The binder covers a patch of a Pseudomonas DUF2188 domain-containing protein made up of the charged end of a helix, the loop that follows it, and one face of a second helix. The binder is an antibody Fv, with residues numbered sequentially along each chain. Every structure and every effect on binding described here is a computational prediction, not a measurement.

Target: MPHFRVHYRKDGEPRQLDLGHPQATLAPHEAALAVLEHLRADAENSLALPPADAPAEAILRQAEVHGLTDIRVEELAS

Starting design: VH: QVQLVQSGAEVKKPGSSVKVSCKASGYTITDYAMHWVRQAPGQGLEWMGIIELKKDFKYYNQRFKGRVTITADESTSTAYMELSSLRSEDTAVYYCARDDIKEQALLYWGQGTLVTVSS VL: DIVMTQTPLSLSVTPGQPASISCRSSQSVLLTYGINFLHWYLQKPGQSPQLLIYKASNRASGVPDRFSGSGSGTDFTLKISRVEAEDVGVYYCMQNKYYPDTFGQGTKLEIK

A model of the two together, with the target as the first chain:
Amino acid sequence: MPHFRVHYRKDGEPRQLDLGHPQATLAPHEAALAVLEHLRADAENSLALPPADAPAEAILRQAEVHGLTDIRVEELAS
Amino acid sequence: QVQLVQSGAEVKKPGSSVKVSCKASGYTITDYAMHWVRQAPGQGLEWMGIIELKKDFKYYNQRFKGRVTITADESTSTAYMELSSLRSEDTAVYYCARDDIKEQALLYWGQGTLVTVSS
Amino acid sequence: DIVMTQTPLSLSVTPGQPASISCRSSQSVLLTYGINFLHWYLQKPGQSPQLLIYKASNRASGVPDRFSGSGSGTDFTLKISRVEAEDVGVYYCMQNKYYPDTFGQGTKLEIK
């Protein structure tokens, strides 16, 4: 299973999240959703996720609500 | 202690609007999201929408098709829900409810406001 | 929208006996890291709803330990080990994984 490192800023502070993803690529909105899920699981966010069938732009807009910027995806070797 | 105190019962005619207030005390209203939930007589709970002031975020249940507007005034620590173009099926008790970051669920509830829509 | 289906819709219990309420969601409410965004509320007669169980299995503050929640994904259960008179009311499950938040139809608990 491919692995990725998501680089992002949370309220201007650099952070990263490592995750496995079954597809060969991880789109920016998929990365944003993974970060939103992480923040919610870590109790940094009380807001629900966008609807399951939300378009990519809606997901990215909600990521901005949580102060997420500069989302960049790095594919990990090994 | 967190308290949510709502405005009093209202009787409205079809086609009019109602604005229910929810005064928050015991916390800073910008620190938590406020939800609105209604309950028609003898019926279940229906989620209407949410506001989070600090993040400038709102989401409305599409069932209401733009008839619902949720606002808040930080200076008075009061949230509001306005429902326009009232119909008889809008007769319900309307609740404000605050989430909490630990439970990530509706932990604190107002006492409810009965809105009756009749000709 | 995620549809929440409760069974039974009505339940009559002799005091001291157990009760069990089922909630099924039309989609998984399980999030990454094993957290289910499924909650249970009790609305006693004439009162506002109150949170009983959050994230499937955690009791809210002040909730007696005779209440327990279990399940994951799409199937959830609320159990009351010994029903007391003060447990009368309507029980609702609710999901808030995805907007809009949705409730089950409610289960009315009565004492017989």
């Amino acid at each position: 299973m491919p692995h990725f490192r998501v680089h992002y800023r949370k309220d201007g502070e650099p952070r990263q999240l490592d995750l496995g993803h079954p597809q060969a690529t991880l789109a920016p909105h998929e990365a944003a959703l993974a970060v939103l899920e992480h923040l919610r699981a870590d109790a940094e966010n009380s807001l629900a996720l966008p609807p399951a069938d939300a378009p990519a732009e809606a997901i990215l807009r909600q990521a901005e609500v949580h102060g997420l910027t500069d989302i960049r995806v790095e594919e990990l070797a090994s | 202690q967190v308290q949510l105190v709502q405005s009093g019962a209202e009787v409205k005619k079809p086609g009019s609007s109602v604005k229910v207030s929810c005064k928050a005390s015991g916390y800073t209203i910008t620190d938590y999201a406020m939800h609105w939930v209604r309950q028609a007589p003898g019926q279940g709970l229906e989620w209407m929408g949410i506001i989070e002031l600090k993040k400038d975020f709102k989401y409305y249940n599409q069932r209401f098709k733009g008839r619902v507007t949720i606002t808040a005034d930080e200076s008075t620590s009061t949230a509001y829900m306005e429902l326009s173009s009232l119909r008889s099926e809008d007769t319900a008790v309307y609740y404000c409810a605050r989430d909490d970051i630990k439970e990530q669920a509706l932990l604190y509830w107002g006492q409810g406001t009965l809105v009756t829509v009749s000709s | 929208d995620i549809v929440m289906t409760q069974t039974p819709l009505s339940l009559s219990v002799t005091p001291g006996q157990p009760a069990s309420i089922s909630c099924r969601s039309s989609q998984s409410v399980l999030l990454t890291y094993g957290i289910n965004f499924l909650h249970w509320y009790l609305q006693k007669p004439g009162q506002s709803p109150q949170l009983l169980i959050y994230k499937a299995s955690n009791r809210a503050s002040g909730v007696p330990d005779r209440f327990s929640g279990s399940g994951s994904g799409t199937d959830f259960t609320l159990k009351i080990s010994r029903v007391e008179a003060e447990d009368v009311g309507v029980y609702y499950c609710m999901q808030n994984k995805y907007y809009p938040d949705t409730f089950g139809q409610g289960t009315k608990l009565e004492i017989k």

At the outset, CDR-L1 lies against the first target helix, from Glu37 to Ala41, and CDR-L3 follows the target loop from Ala48 to Ala52. CDR-H3 meets the stretch between them, while CDR-H2 reaches target Leu47 and the second helix at Gln62, Val65 and His66. Each mutant is made from, and compared with, the best design so far, called the incumbent.

## Mutant 1: light-chain Y98I and Y99S

Following light-chain Y98I and Y99S, the complex is predicted to be far less stable. In the incumbent's CDR-L3, Tyr98 rests against target Leu49, Pro51 and Ala52, and Tyr99 hydrogen-bonds to the backbone of target Ala48 and Leu49. The mutant cannot be placed reliably, so lost coverage of this loop is only a plausible explanation.

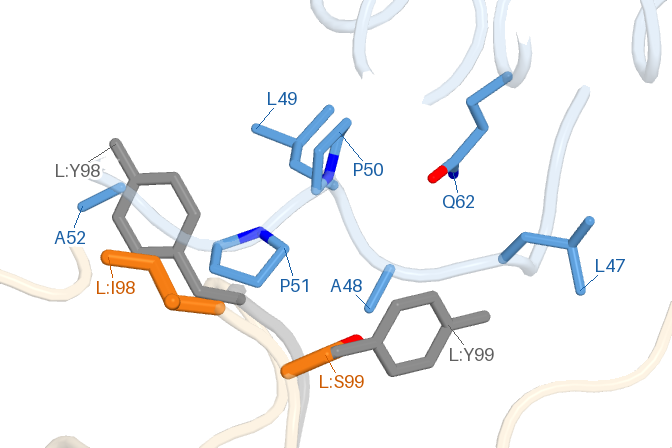
Light-chain Y98I and Y99S are overlaid on the earlier design's pose beside target Leu47 to Ala52, with old side chains gray, new ones orange and target residues blue. Only one of the repeated predictions is pictured each time, with dashes for its possible hydrogen bonds; the description keeps to bonds found in a majority of the models.

## Mutant 2: light-chain Y99W

Light-chain Y99W leaves predicted affinity about as it is. Tryptophan keeps the main-chain pairing with target Leu49 and reaches Leu47 and Gln62, but gives up the hydrogen bond to Ala48. Heavy-chain contacts also slip, including the bond from Asp99 to target Ser46. Gains and losses may cancel, and the starting design stays.

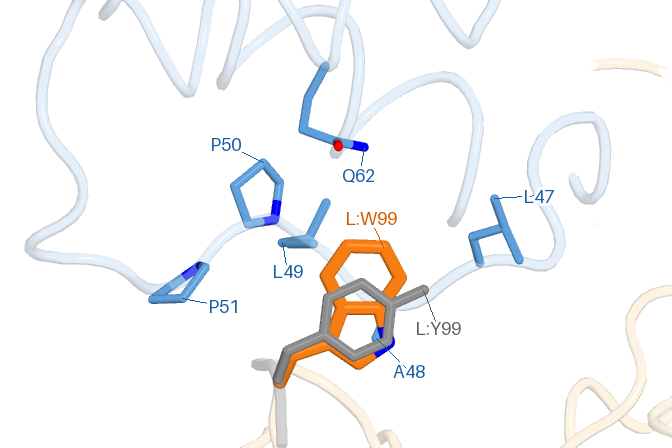
Light-chain Y99W is shown with target Leu47, Ala48, Leu49 and Gln62.

## Mutant 3: heavy-chain F57Q and Y59F

Heavy-chain F57Q and Y59F render the binder neither more nor less potent in the prediction. In CDR-H2, Phe57 touches target Leu47, Gln62 and Val65, whereas glutamine retains only Val65. Heavy-chain position 59 loses a marginal contact with target Pro51. Heavy-chain Ile50 and light-chain Tyr99 now meet target Leu47, perhaps compensating. Neither mutation is kept.

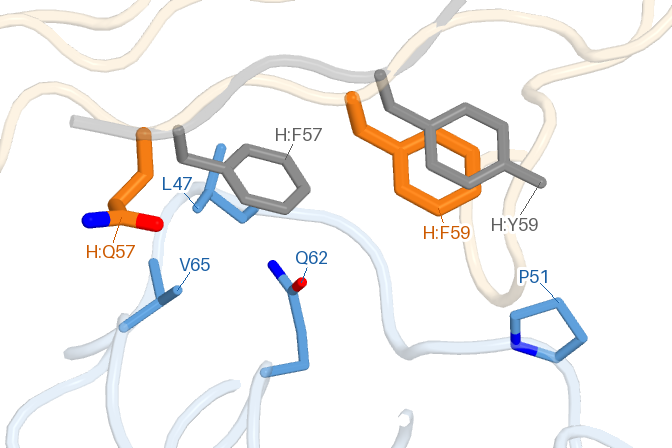
Heavy-chain F57Q and Y59F appear with target Leu47, Pro51, Gln62 and Val65.

## Mutant 4: heavy-chain Y59R and I101W

After heavy-chain Y59R and I101W, modelled binding deteriorates. Heavy-chain Tyr59 only grazes target Pro51, while Ile101 of CDR-H3 fits against target Ala43, Asn45 and Ser46. Tryptophan may be too bulky for that turn, but there is no dependable structure of the mutant, and the arginine could also be responsible.

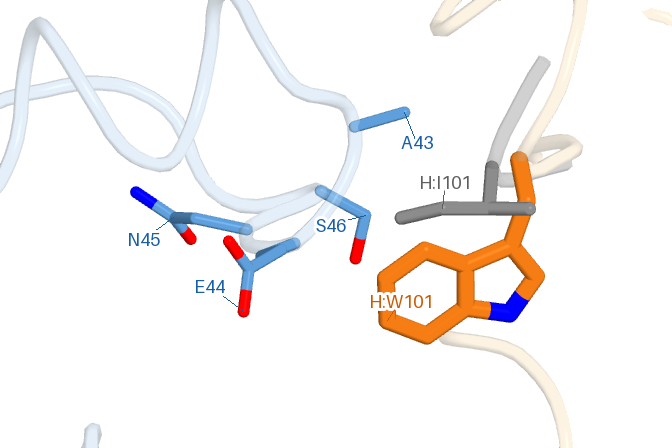
Heavy-chain I101W is drawn beside target Ala43 to Ser46.

## Mutant 5: light-chain Y33K

For light-chain Y33K, the model expects binding to rise. This CDR-L1 tyrosine hydrogen-bonds to target His38 and leans on His38 and Ala41. Lysine lets go of the histidine, keeps Ala41 and forms a salt bridge with target Asp42. Heavy-chain Gln104 also gains contact with target Ala43. The likely benefit is a flexible, positive side chain pairing with the acid at the helix end. This mutant becomes the incumbent.

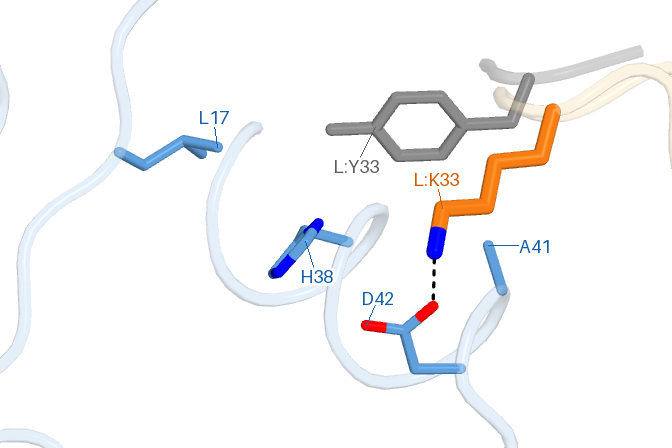
Light-chain Y33K is shown with target His38, Ala41 and Asp42.

## Mutant 6: heavy-chain Y59W

Following heavy-chain Y59W, the computed complex is about equally stable. Tyrosine brushes target Pro51, and the larger tryptophan does no more than brush Pro51 and Gln62. The position seems too peripheral for a bigger ring to matter, and the incumbent stands.

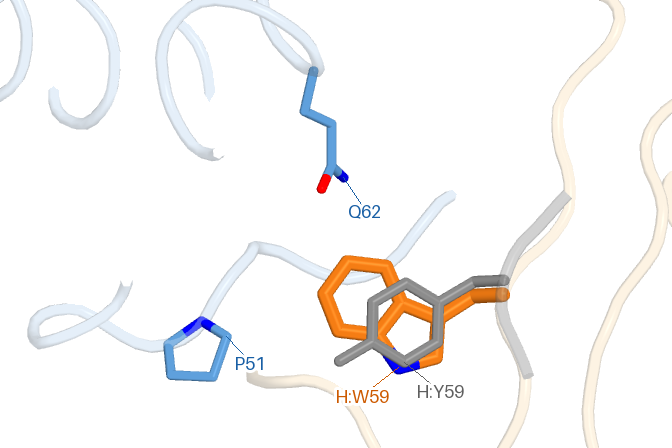
Heavy-chain Y59W appears with target Pro51 and Gln62.

## Mutant 7: light-chain Y98K and Y99I

Light-chain Y98K and Y99I weaken predicted affinity. Light-chain Lys98 holds target Ala52 but no longer covers Leu49 or Pro51. Light-chain Ile99 takes over those contacts and preserves the main-chain pairing, yet the hydrogen bond to target Ala48 is gone. An aliphatic side chain cannot supply that bond, which may contribute, although the two mutations are not separated.

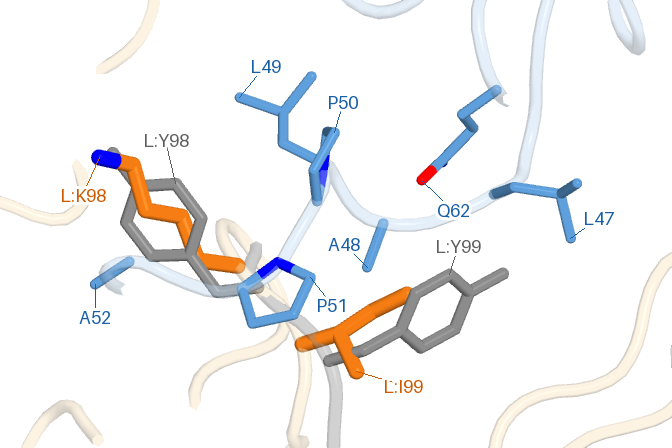
Light-chain Y98K and Y99I are drawn along target Leu47 to Ala52.

## Mutant 8: light-chain Y98F

Light-chain Y98F is predicted to render the binder less potent. Phenylalanine keeps the tyrosine's contacts with target Leu49, Pro51 and Ala52 and even adds Pro50, so the contacts do not explain the loss. Since only a hydroxyl is removed, a polar tip may be useful beside this loop.

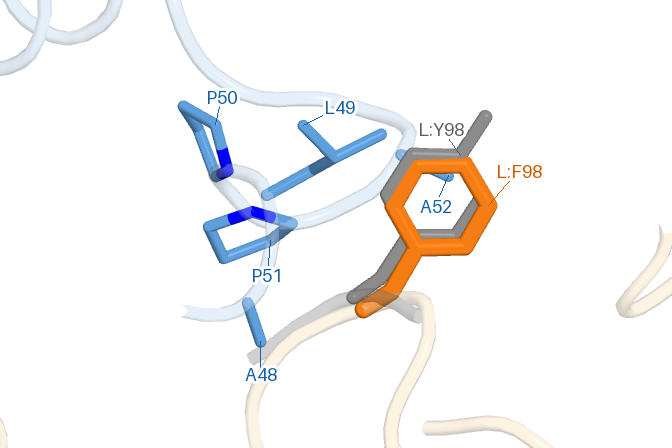
Light-chain Y98F is shown against target Ala48 to Ala52.

## Mutant 9: heavy-chain E52R and D99Y

After heavy-chain E52R and D99Y, computed binding deteriorates sharply. In the incumbent, heavy-chain Glu52 lies against target Leu47, and heavy-chain Asp99 hydrogen-bonds to target Ser46. Both acids give way to larger residues, one of opposite charge. Crowding or altered electrostatics could be at fault, but the prediction settles on no clear binding mode.

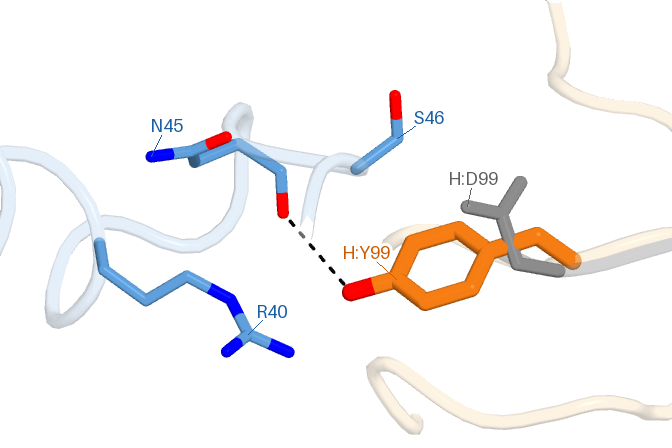
Heavy-chain D99Y appears with target Arg40, Asn45 and Ser46.

## Mutant 10: heavy-chain I101N and Q104G

For heavy-chain I101N and Q104G, the model expects binding to fall. Heavy-chain Ile101 covers target Ala43, Asn45 and Ser46, and heavy-chain Gln104 hydrogen-bonds to the backbone of target Arg40 and Asn45. Asparagine and glycine hardly reach the target, and light-chain Lys33 also loses contact with target Ala41. CDR-H3 appears to lose both its nonpolar fit and its polar anchor.

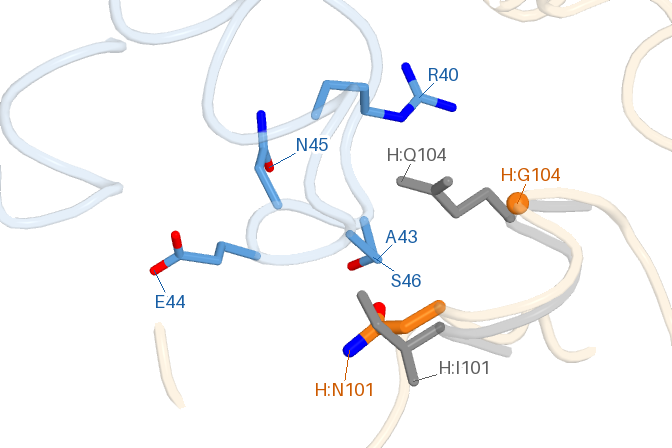
Heavy-chain I101N and Q104G are drawn with target Arg40 and Ala43 to Ser46.

## Mutant 11: light-chain T32F

Following light-chain T32F, the modelled complex is about as stable as before. Light-chain Thr32, hydrogen-bonded to target Glu37 in the starting design, only skims the helix in the incumbent. Phenylalanine settles onto target Glu37 and His38, but neighbouring light-chain Lys33 comes away from target Ala41. The exchange looks even, and the mutation is not kept.

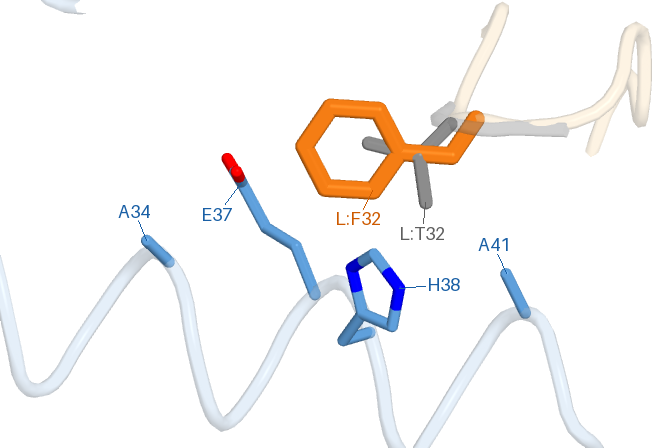
Light-chain T32F is shown with target Glu37, His38 and Ala41.

## Mutant 12: light-chain K33D and K97W

Light-chain K33D and K97W greatly weaken predicted affinity. K33D replaces the salt-bridge partner of target Asp42 with a like charge, which probably repels it. K97W adds bulk where CDR-L3 pairs its main chain with target Leu49. No trustworthy pose emerges, and the cost cannot be divided between the mutations.

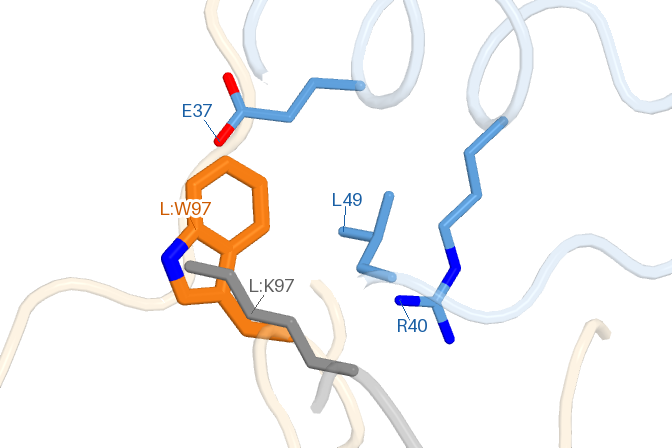
Light-chain K97W appears with target Glu37, Arg40 and Leu49.

## Mutant 13: light-chain T32V and N96D

Light-chain T32V and N96D are expected to render the binder more potent. Valine, similar in size to threonine, turns a glancing touch into steady contact with target Glu37 and His38, without pulling light-chain Lys33 off target Ala41. In CDR-L3, Asp96 retains the backbone hydrogen bond to target Arg40 and adds a salt bridge that neutral asparagine cannot make. Either or both may account for the gain, and both join Y33K in the new incumbent.

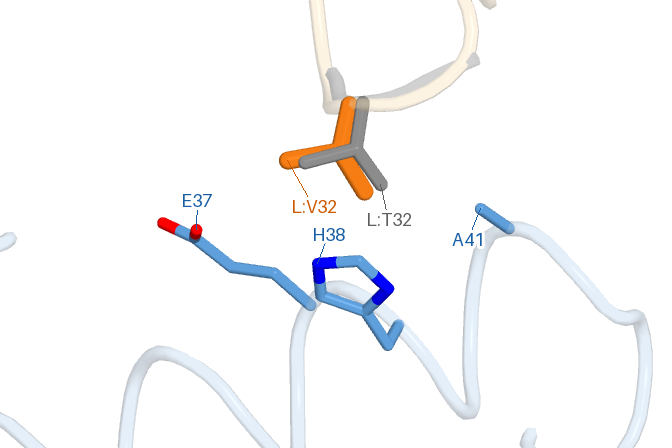
Light-chain T32V is drawn beside target Glu37, His38 and Ala41.

## Mutant 14: heavy-chain I101T and light-chain F37L

After heavy-chain I101T and light-chain F37L, predicted binding deteriorates. The smaller threonine reduces isoleucine's cover of the target turn to a faint contact with Ala43, a residue that heavy-chain Gln104 also stops touching. Light-chain Leu37 still meets target Arg40, as phenylalanine does. The visible losses lie in CDR-H3, though removing an aromatic ring beside arginine may cost something too.

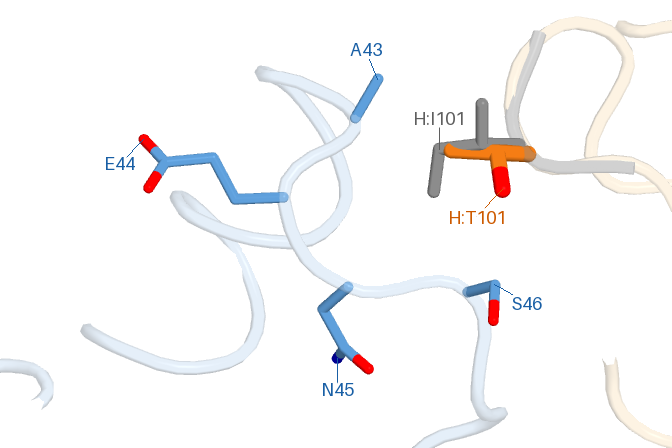
Heavy-chain I101T is shown with target Ala43 to Ser46.

## Mutant 15: light-chain Y99W

For light-chain Y99W on the present incumbent, the model expects binding to fall. As in mutant 2, tryptophan trades the hydrogen bond to target Ala48 for contact with Leu47 and Gln62. This time heavy-chain Glu52 loses target Leu47. The contacts do not clearly explain why a previously neutral mutation now hurts, but the larger ring helps in neither background.

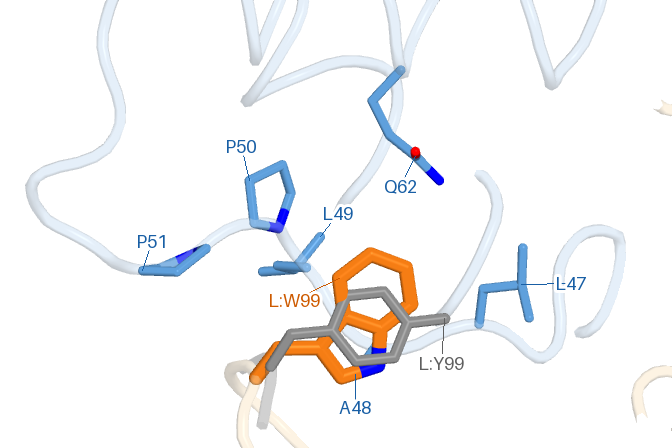
Light-chain Y99W appears with target Leu47 to Pro51 and Gln62.

## Mutant 16: light-chain Y98R and Y99Q

Following light-chain Y98R and Y99Q, the complex is predicted to be more stable. Light-chain Tyr98 here touches target Leu49 and Pro51, whereas arginine lies along Leu49 and Ala52 and hydrogen-bonds to the Pro50 backbone. Light-chain Gln99 preserves the bonds to target Ala48 and Leu49 and adds packing against Leu49 and Pro51.

Long side chains with polar ends seem to suit a loop that offers nonpolar side chains and an accessible backbone, though neither mutation is tested alone. The pair is carried forward, even though heavy-chain Glu52 and Ile101 lose contact with target Leu47 and Ala43, respectively.

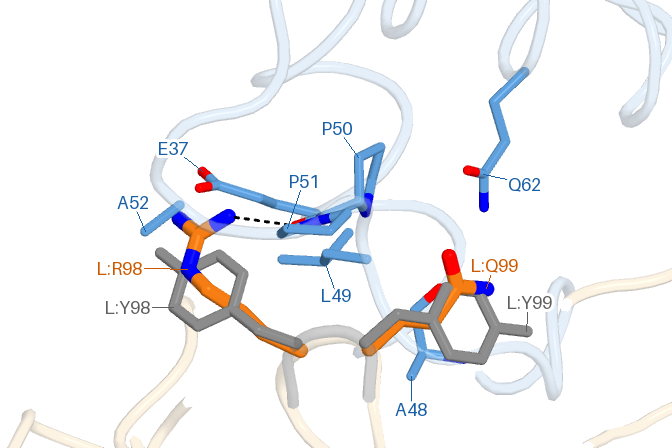
Light-chain Y98R and Y99Q are drawn along target Ala48 to Ala52.

## Mutant 17: light-chain F37L and Q99T

Light-chain F37L and Q99T weaken computed affinity. Threonine bonds to the backbone of target Leu49 and touches Pro51, but loses glutamine's hold on Ala48, plausibly because it is shorter. Leucine again keeps contact with target Arg40. As in the other F37L mutant, heavy-chain Gln104 leaves target Ala43, so the threonine cannot take all the blame. The incumbent stays.

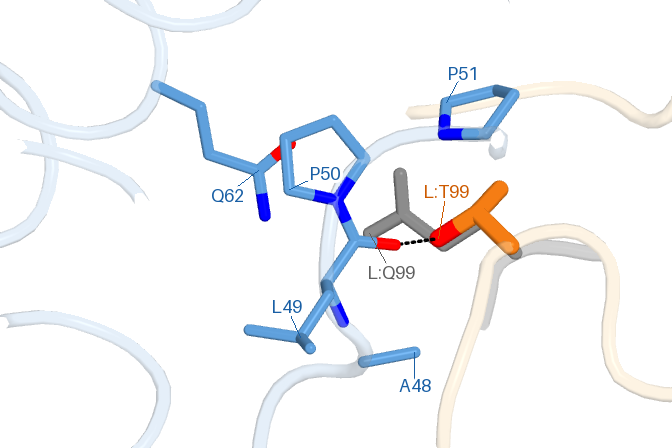
Light-chain Q99T is shown with target Ala48 to Pro51 and Gln62.

## The resulting design

The best design overall is mutant 16, which carries light-chain T32V, Y33K, N96D, Y98R and Y99Q with an unchanged heavy chain. It is predicted to bind far better than the starting design, and its interface is modelled with confidence.

Final design: VH: QVQLVQSGAEVKKPGSSVKVSCKASGYTITDYAMHWVRQAPGQGLEWMGIIELKKDFKYYNQRFKGRVTITADESTSTAYMELSSLRSEDTAVYYCARDDIKEQALLYWGQGTLVTVSS VL: DIVMTQTPLSLSVTPGQPASISCRSSQSVLLVKGINFLHWYLQKPGQSPQLLIYKASNRASGVPDRFSGSGSGTDFTLKISRVEAEDVGVYYCMQDKRQPDTFGQGTKLEIK

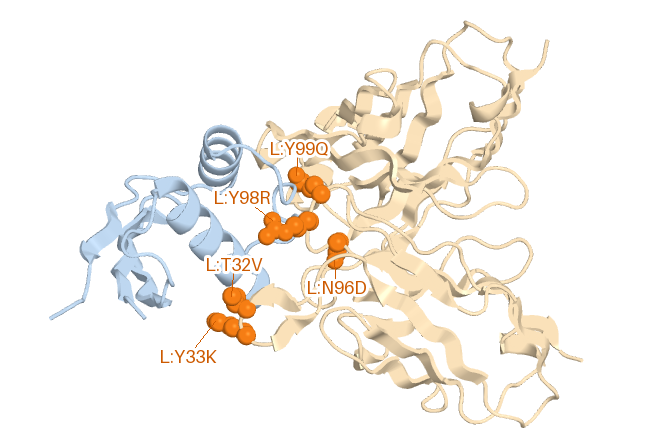
The final complex is shown with the target pale blue, the binder pale orange and the side chains that differ from the start as orange spheres.

## What this target wants

At the first target helix, the predictions favor complementary charges: light-chain Lys33 opposite target Asp42, and light-chain Asp96 opposite target Arg40. The lysine has the clearest support, since it helps on its own. The aspartate is favored together with a compact valine at light-chain position 32, against target Glu37 and His38. Light-chain Leu31, Ile35 and Phe37 supply the surrounding nonpolar contact.

Along the target loop, they favor keeping the main chain of light-chain positions 97 and 99 paired with target Leu49. Light-chain positions 98 and 99 do best with side chains that both cover the loop and donate hydrogen bonds to its backbone, with arginine and glutamine the best pair tried.

In the heavy chain, they favor retaining Gln104 against the target backbone at Arg40 and Asn45. Heavy-chain Ile101 is also worth keeping, although it is not a main contact in the final design and is only ever mutated alongside another residue. Heavy-chain Lys55 and Phe57 cover the second target helix, and changes confined to heavy-chain positions 57 and 59 make little difference.

The predictions argue against shrinking the CDR-H3 contact residues, placing phenylalanine at light-chain position 98, or giving up the hydrogen bond to target Ala48. The largest predicted losses come from paired mutations: shortening light-chain residues 98 and 99, replacing heavy-chain Glu52 and Asp99 with bulky residues, and combining an acid at light-chain position 33 with tryptophan at 97.